Target, a DUF3194 domain-containing protein from the TACK group of archaea: METVEDIGLPELTSEQIEELCSVAEEAARKHVLSKVSPKRIESLNISVETEGTKPVTITVDVEVSLSPIMKNFNVEKLADEAVKEAFSSVEKYLRELKCQSEK

Starting antibody Fv: VH: QVQLVESGGGVVQPGRSLRLSCAASGFTFSRRDMHWVRQAPGKGLEWVAVMKSRDGKTDYVDSVKGRFTISRDNSKNTLYLQMNRLRAEDTAVYYCARQSPETLLIDYLPPVSYIDVWGQGTTVTVSS VL: DIQMTQSPSSLSASVGDRVTITCRASQGISLRLGWYQQKPGKAPKRLIYAALALASGVPSRFSGSGSGTEFTLTISSVQPEDFVTYYCLQQDSTPYTFGGGTKVEIK

This is the structural model for those sequences.
């Protein structure tokens, strides 16, 4: 049985949402660059979109294209890992915000 | 503009085969899980099958297992449903549907995904 | 397999009424529940995803609530274009399963 965790945050400001998107993008990019040299990357597109107000949702999509010399590399796994790192960093940011709001 | 266009429907006799196609455009097809969903005349929606993008794994509703095969050709941006040994109860409008990327509700964990785009459908009629 | 029980199967309402539709899952599905609207002869349209989130372009009179096994779609003030059919869909595990549908009819 899977449970949902409610972090219990107040409504986020526009600035907090912008920072959250930056946190997600930076984490995804950092992960990709930690696994593949920039010289081997033909394109790296990280899309972070937010929607709604109660709740606000975040969608992270990572597209990676590598040099043909890298054709045996599992690009889909790399992209999936980058998305997971983005969400992990978003979670950390949100928990830190909760600590600030409780004082 | 995101678009899913189904084709290949028609009228066939029980026991025959049909192959449905779903042409995708406006997004990176190879990176999305894809589904077939059907609706019998005057009835509700029924999920039929999924093709996962990451590993190509598939799953099906029990009533079509062993008879239907979902497949994709990423070079043609096309999803397929091969339907063999068709039965009268397979009569339906068949919809192609796309799954969203991972999405997080900010107050809630973990992330989820869901069907976000539908085609307009193609009609399959199985009658003697 | 997860069974989805949607109720009522139909209801009558006047313009401006509050409409509530319920789906119950046979086991916990966390927030993995979507609500879809379908006009006659048309493909379904996404209204609510992840049980709670309003899809882009969907009027704010629509809202979703619930988690786990009990979920509700609410239309706060039903409009003429809302007299159509609604389905819930669980997306927790395959086979994905729809509720039986609710036809909202003008009184």
């Amino acid at each position: 049985m899977e449970t949902v965790e409610d972090i219990g945050l107040p409504e986020l400001t526009s600035e907090q949402i912008e920072e959250l998107c930056s946190v997600a993008e930076e984490a995804a990019r950092k992960h990709v660059l930690s696994k593949v040299s920039p010289k081997r990357i033909e394109s790296l597109n990280i899309s972070v979109e937010t929607e709604g107000t109660k709740p606000v949702t975040i969608t992270v999509d990572v597209e990676v294209s590598l040099s043909p010399i890298m054709k045996n590399f599992n690009v889909e796994k790399l992209a999936d890992e980058a998305v997971k790192e983005a969400f992990s960093s978003v979670e950390k940011y949100l928990r830190e915000l909760k600590c600030q709001s409780e004082k | 503009q995101v678009q899913l266009v189904e084709s290949g429907g028609g009228v066939v006799q029980p026991g025959r085969s049909l192959r449905l196609s779903c042409a995708a455009s406006g997004f990176t097809f190879s990176r999305r899980d894809m589904h077939w969903v059907r609706q019998a005349p005057g009835k509700g929606l029924e999920w039929v099958a999924v093709m996962k993008s990451r590993d190509g794994k598939t799953d099906y509703v029990d009533s079509v297992k062993g008879r239907f095969t979902i497949s994709r050709d990423n070079s043609k941006n096309t999803l397929y449903l091969q339907m063999n040994r068709l039965r009268a109860e397979d009569t339906a409008v068949y919809y192609c549907a796309r799954q969203s990327p991972e999405t997080l509700l900010i107050d809630y964990l973990p992330p989820v995904s869901y069907i976000d785009v539908w085609g307009q459908g193609t009609t399959v009629t199985v009658s003697s | 397999d997860i069974q989805m029980t949607q109720s009522p199967s139909s209801l009558s309402a006047s313009v401006g009424d509050r409409v509530t539709i319920t789906c119950r899952a046979s086991q916990g599905i966390s927030l993995r529940l979507g609500w879809y609207q379908q006009k006659p002869g048309k493909a379904p349209k996404r209204l609510i995803y992840a049980a709670l989130a309003l899809a882009s372009g969907v009027p704010s009179r629509f809202s979703g609530s619930g988690s786990g096994t009990e979920f509700t779609l609410t239309i706060s003030s039903v409009q003429p274009e809302d007299f159509v059919t609604y389905y819930c869909l669980q997306q927790d595990s395959t086979p994905y399963t729809f509720g039986g549908g609710t036809k909202v009819e003008i009184k």

The site spans the target's N-terminal loop, a strand running from Thr57 to Glu63, and a helix bearing Phe87, Glu91 and Leu94. The antibody's CDR-H3 loop lies along the strand, backbone to backbone. Residues are numbered sequentially along each chain. All structures and outcomes here are a structural model's predictions, plausible but untested.

## Heavy-chain L109V/light-chain S56H

Heavy-chain Leu109 touches the target's Glu5, Ile7 and Glu91, and the backbone of light-chain Ser56 hydrogen-bonds to target Glu51. Assume L109V/S56H is introduced. Is binding predicted to drop?

Yes, it is predicted to drop, so both changes are discarded. His56 keeps the hydrogen bond, but Val109 no longer reaches Ile7. The shorter valine may be responsible, though this mutant alone cannot separate the two changes.

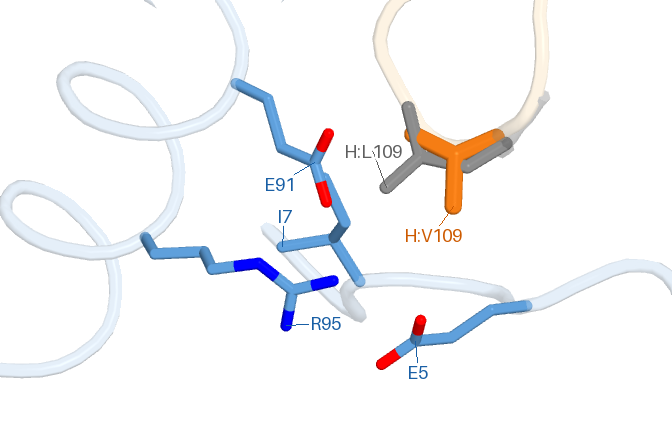
Heavy-chain L109V with target Glu5, Ile7, Glu91 and Arg95, showing the old side chain in gray, the new in orange and the target's residues in blue. These views use one predicted model apiece and draw its polar contacts as dashes; the text counts only contacts that most of the models share.

## Heavy-chain P111R

Pro111, in CDR-H3, rests against target Phe87. Is P111R a stronger or weaker predicted binder than the best design so far, still the starting antibody?

Stronger, and the change is carried forward. Arg111 keeps the Phe87 contact and forms a salt bridge with target Glu91, while heavy-chain Leu104 gains contact with target Ile58 and Val90. Either the charge pairing or the resettled loop could contribute.

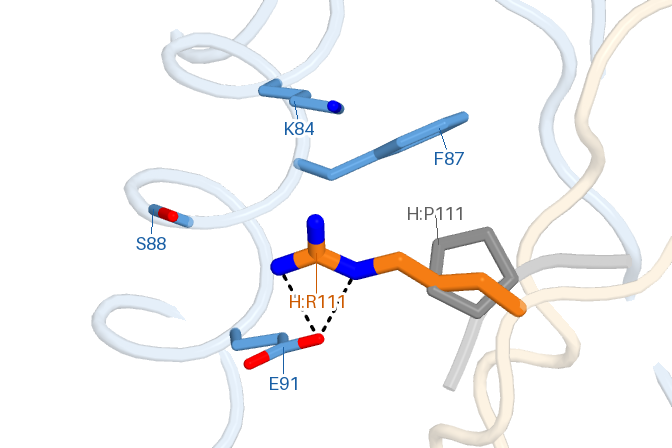
Heavy-chain P111R with target Lys84, Phe87, Ser88 and Glu91.

## Heavy-chain L104N

Leu104 forms a backbone hydrogen bond with target Ile58 and nestles among Ile58, Phe87, Val90 and Glu91. Does L104N reduce predicted affinity?

Yes, sharply, and leucine stays. Asn104 retains the backbone bond, but its side chain touches only Phe87, and heavy-chain Arg111 loses its salt bridge. A polar amide probably suits this largely hydrophobic patch poorly.

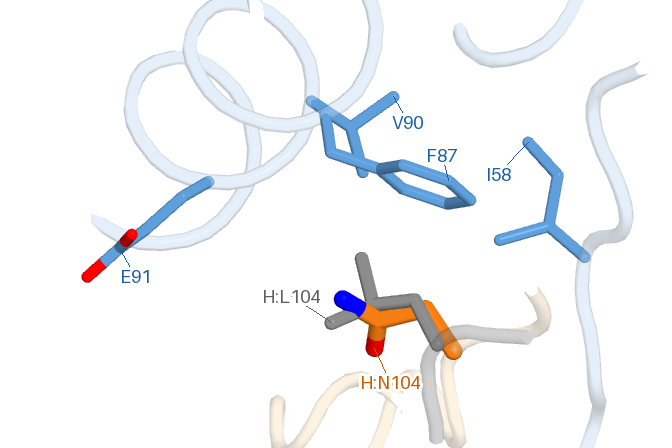
Heavy-chain L104N with target Ile58, Phe87, Val90 and Glu91.

## Heavy-chain L104P

The same leucine, bonded to target Ile58 and lodged between strand and helix, now becomes proline. Is L104P expected to compromise binding?

Yes, severely, and it is rejected. No reliable bound structure emerges, so the new contacts are unknown. Proline lacks both a backbone NH and leucine's reach, so it could disrupt strand pairing and hydrophobic packing together.

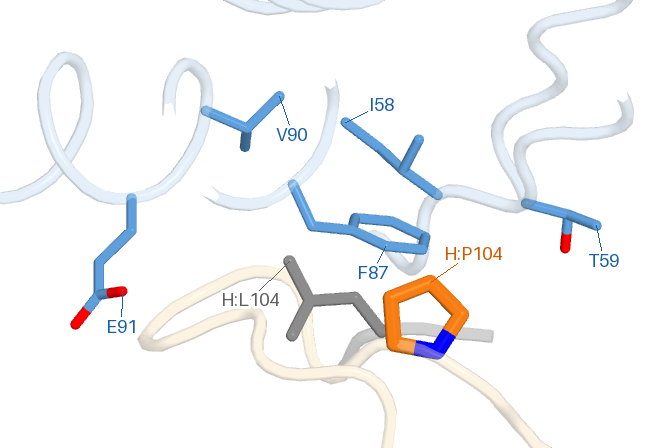
Heavy-chain L104P with target Ile58, Thr59, Phe87, Val90 and Glu91.

## Heavy-chain R54S/E102P

Arg54, in CDR-H2, forms a salt bridge with target Asp80 but lies near the like-charged Lys84. Glu102, in CDR-H3, touches target Phe87. In which direction, if any, does R54S/E102P move predicted binding?

Upward, and both changes are kept. Ser54 only grazes target Glu76 and Asp80. Pro102 contacts target Val83 and Phe87, and its backbone bonds to Val60. Relief of repulsion and a less polar residue beside Phe87 are both plausible causes, and neither is isolated.

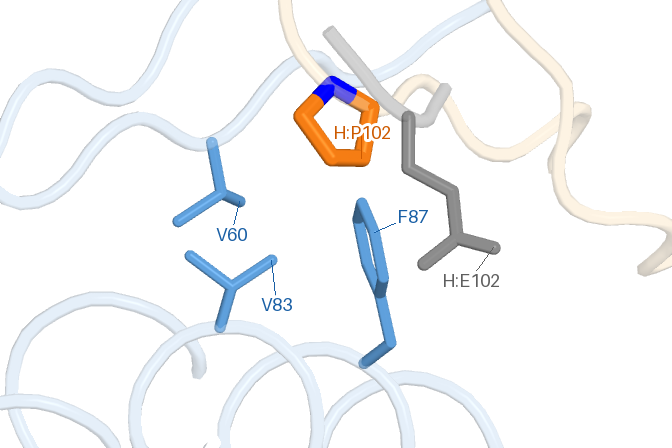
Heavy-chain E102P with target Val60, Val83 and Phe87.

## Light-chain L52R

Leu52, in CDR-L2, leans on target Pro55. Is L52R a predicted gain in affinity?

No, predicted affinity is about unchanged, so leucine remains. Arg52 also touches Pro55 and finds no salt bridge. Its hydrocarbon stem presumably supplies what leucine does.

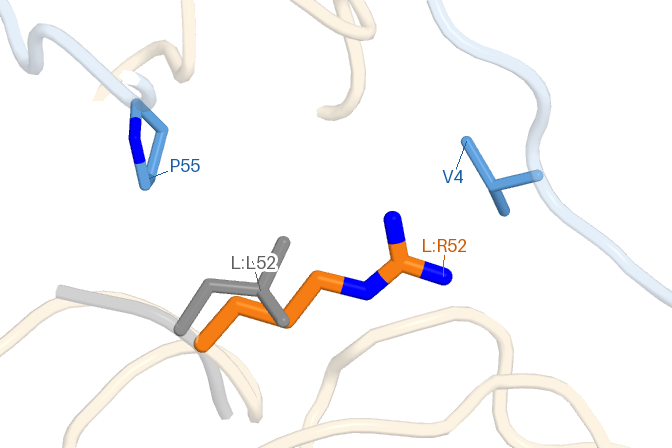
Light-chain L52R with target Val4 and Pro55.

## Heavy-chain I106M

Ile106 sits in a pocket formed by target Leu20, Val56, Ile58 and Leu94, with a backbone bond to Val56. If I106M is introduced, is binding predicted to drop?

Yes, and the change is discarded. Met106 makes the same contacts, although neighbouring heavy-chain Asp107 loses its hydrogen bond to the Val56 backbone. Flexible, unbranched methionine may fit the pocket less snugly.

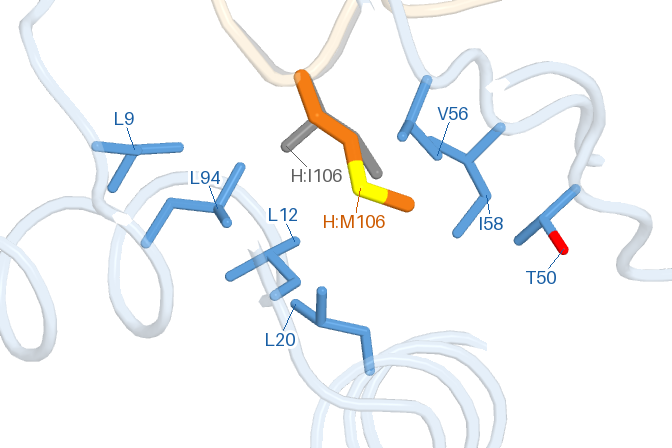
Heavy-chain I106M with target residues including Leu20, Val56, Ile58 and Leu94.

## Heavy-chain P110F

Pro110, in CDR-H3, has no consistent contact with the target. Is P110F predicted to bind more strongly or more weakly than the best design so far?

More strongly, and it is carried forward. Phe110 meets target Val4, while heavy-chain Ile106 gains contact with target Leu9, and heavy-chain Leu109 with target Leu94. The ring likely covers exposed hydrophobic surface and may help seat the loop.

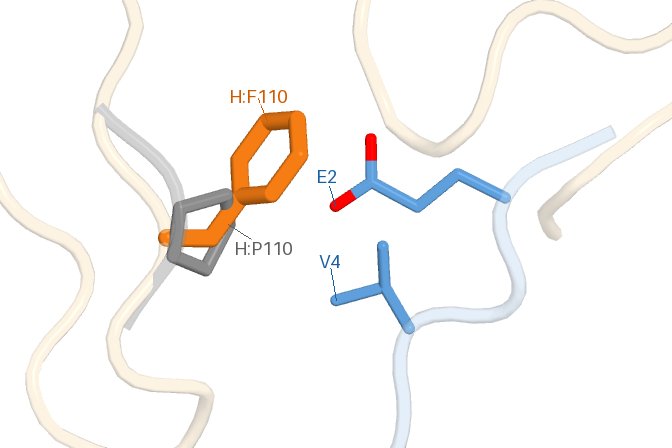
Heavy-chain P110F with target Glu2 and Val4.

## Heavy-chain T28N/S30T

In CDR-H1, Thr28 hydrogen-bonds to target Glu63, and Ser30 to target Glu76. Does T28N/S30T reduce predicted affinity?

No, it seems steady, and neither change is adopted. Asn28 preserves the Glu63 bond, while Thr30 only brushes Glu76. The bond to Glu76 may therefore count for little.

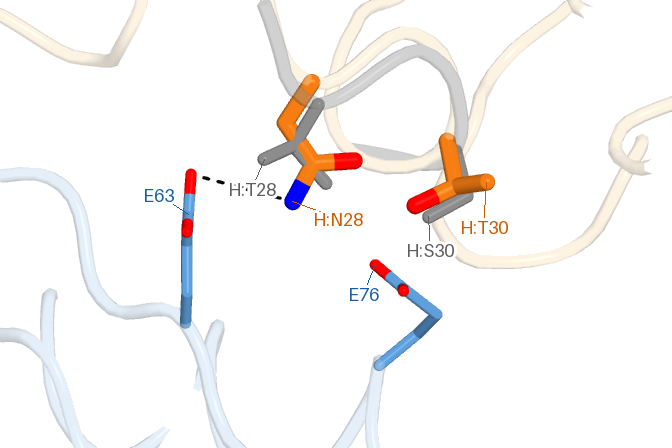
Heavy-chain T28N/S30T with target Glu63 and Glu76.

## Heavy-chain R111P/light-chain L52R

Heavy-chain Arg111 now touches target Phe87, hydrogen-bonds to Ser88 and pairs with Glu91. Light-chain Leu52 touches target Pro55. Does R111P/L52R compromise predicted binding?

No, it stays roughly intact, and the best design so far stands. Arg52 keeps the Pro55 contact, but Pro111 makes no lasting contact. The contacts do not explain why losing them costs so little. Perhaps the changes adopted since P111R make that arginine less important.

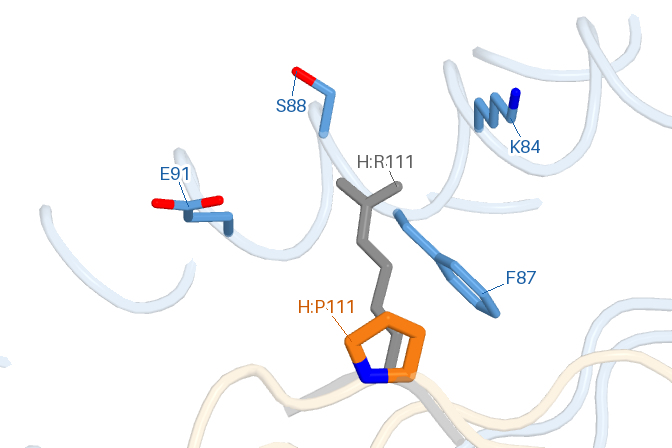
Heavy-chain R111P with target Lys84, Phe87, Ser88 and Glu91.

## Heavy-chain Y108F

Tyr108 lies across the target's Val4, Glu5 and Asp6. Which way, if any, does Y108F shift predicted binding?

Neither way appreciably, so tyrosine stays. Phe108 touches the same residues, suggesting that the ring makes the contact and the hydroxyl adds little.

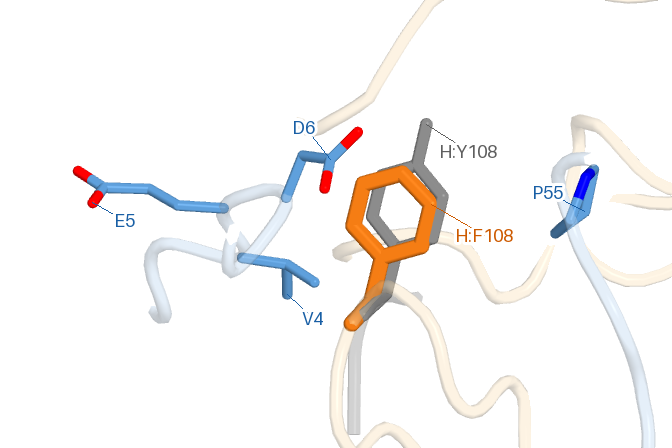
Heavy-chain Y108F with target Val4, Glu5, Asp6 and Pro55.

## Heavy-chain I106Y

Ile106 now contacts target Leu9, Leu12, Val56, Ile58 and Leu94. Is I106Y a predicted gain in affinity?

No, it lowers predicted affinity and is rejected. Tyr106 reaches the same residues, but heavy-chain Asp107 loses contact with target Pro55, and light-chain Ser56 loses its bond to target Glu51. The bulky ring may fit only by shifting its surroundings.

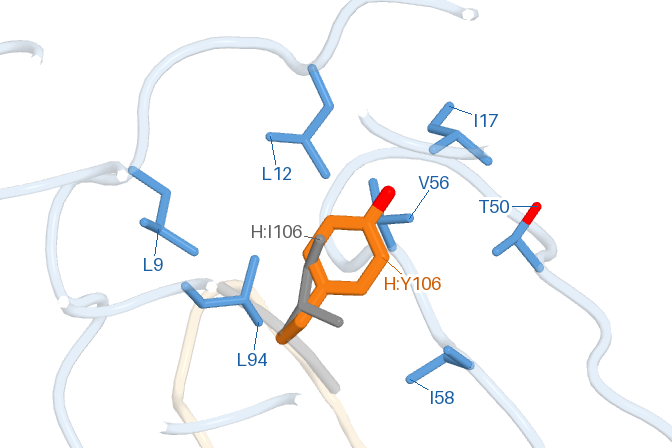
Heavy-chain I106Y with target residues including Leu9, Leu12, Val56, Ile58 and Leu94.

## Light-chain S56H

Ser56, in CDR-L2, bonds to target Glu51 through its backbone. Assume S56H is introduced alone. Is binding predicted to drop?

No, it is predicted to stay level, and serine remains. His56 makes the same bond, which needs no particular side chain. This points to heavy-chain L109V as the cause of the first mutant's decline, although the background design differs.

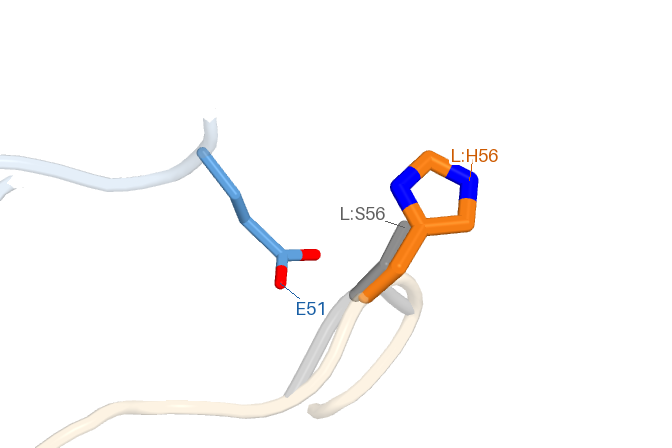
Light-chain S56H with target Glu51.

## Heavy-chain P102L

Pro102 touches target Val83 and Phe87 and forms a backbone bond with Val60. Is P102L a stronger or weaker predicted binder than the best design so far?

Neither, it is about on par, so proline stays. Leu102 keeps the Val83 and Phe87 contacts without the backbone bond. Nonpolar contact seems to matter more here than proline's rigidity.

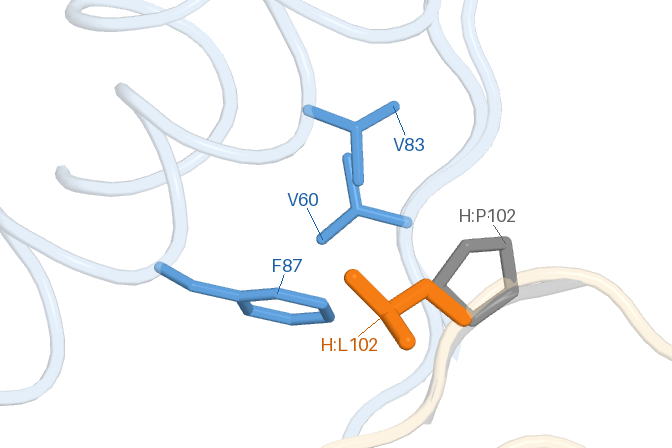
Heavy-chain P102L with target Val60, Val83 and Phe87.

## Heavy-chain I106L

Ile106 occupies the pocket lined by target Leu9, Leu12, Val56, Ile58 and Leu94. Does I106L reduce predicted affinity?

No, it seems steady, and isoleucine is retained. Leu106 loses Leu9 and Leu12 but keeps the rest, including the backbone bond to Val56. Since methionine and tyrosine both fare worse, a compact, branched shape appears to matter more than the breadth of contact.

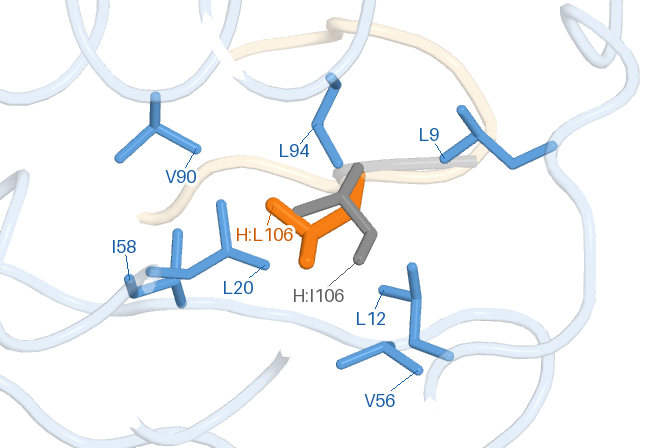
Heavy-chain I106L with target residues including Leu9, Leu12, Val56, Ile58 and Leu94.

## What this target wants

The best design overall carries heavy-chain R54S/E102P/P110F/P111R and is predicted to bind far better than the starting antibody, with a confidently modelled interface.

Final sequence: VH: QVQLVESGGGVVQPGRSLRLSCAASGFTFSRRDMHWVRQAPGKGLEWVAVMKSSDGKTDYVDSVKGRFTISRDNSKNTLYLQMNRLRAEDTAVYYCARQSPPTLLIDYLFRVSYIDVWGQGTTVTVSS VL: DIQMTQSPSSLSASVGDRVTITCRASQGISLRLGWYQQKPGKAPKRLIYAALALASGVPSRFSGSGSGTEFTLTISSVQPEDFVTYYCLQQDSTPYTFGGGTKVEIK

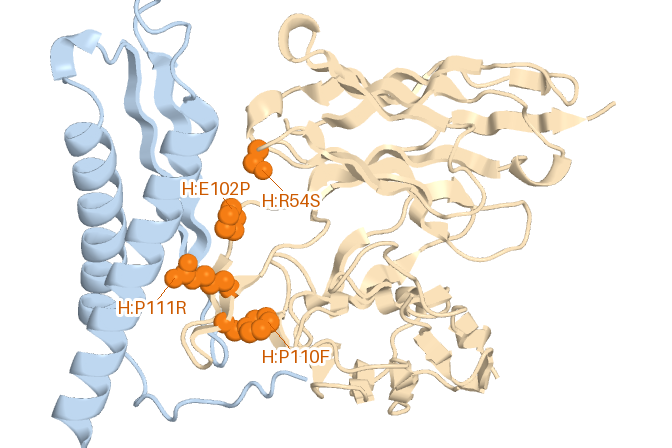
The whole final complex, with the target in pale blue, the antibody in pale orange and the side chains that differ from the start as orange spheres.

The predictions favor a CDR-H3 that pairs with the target's backbone from Val56 to Val60 while filling the hydrophobic surface alongside it. In the heavy chain, that means leucine at 104 against target Ile58, Phe87 and Val90, and isoleucine or leucine at 106 near target Val56 and Leu94. They also favor phenylalanine at 110 against target Val4, and probably leucine at 109, reaching target Ile7.

Proline or leucine serves at heavy-chain 102, alongside serine at 54, and either tyrosine or phenylalanine serves at 108. Arginine at heavy-chain 111, facing target Glu91, helps early but later appears dispensable. Heavy-chain 28 and 30 and light-chain 52 and 56 tolerate the changes tried.

The predictions argue most strongly against asparagine or proline at heavy-chain 104, then against methionine or tyrosine at 106 and, less certainly, valine at 109.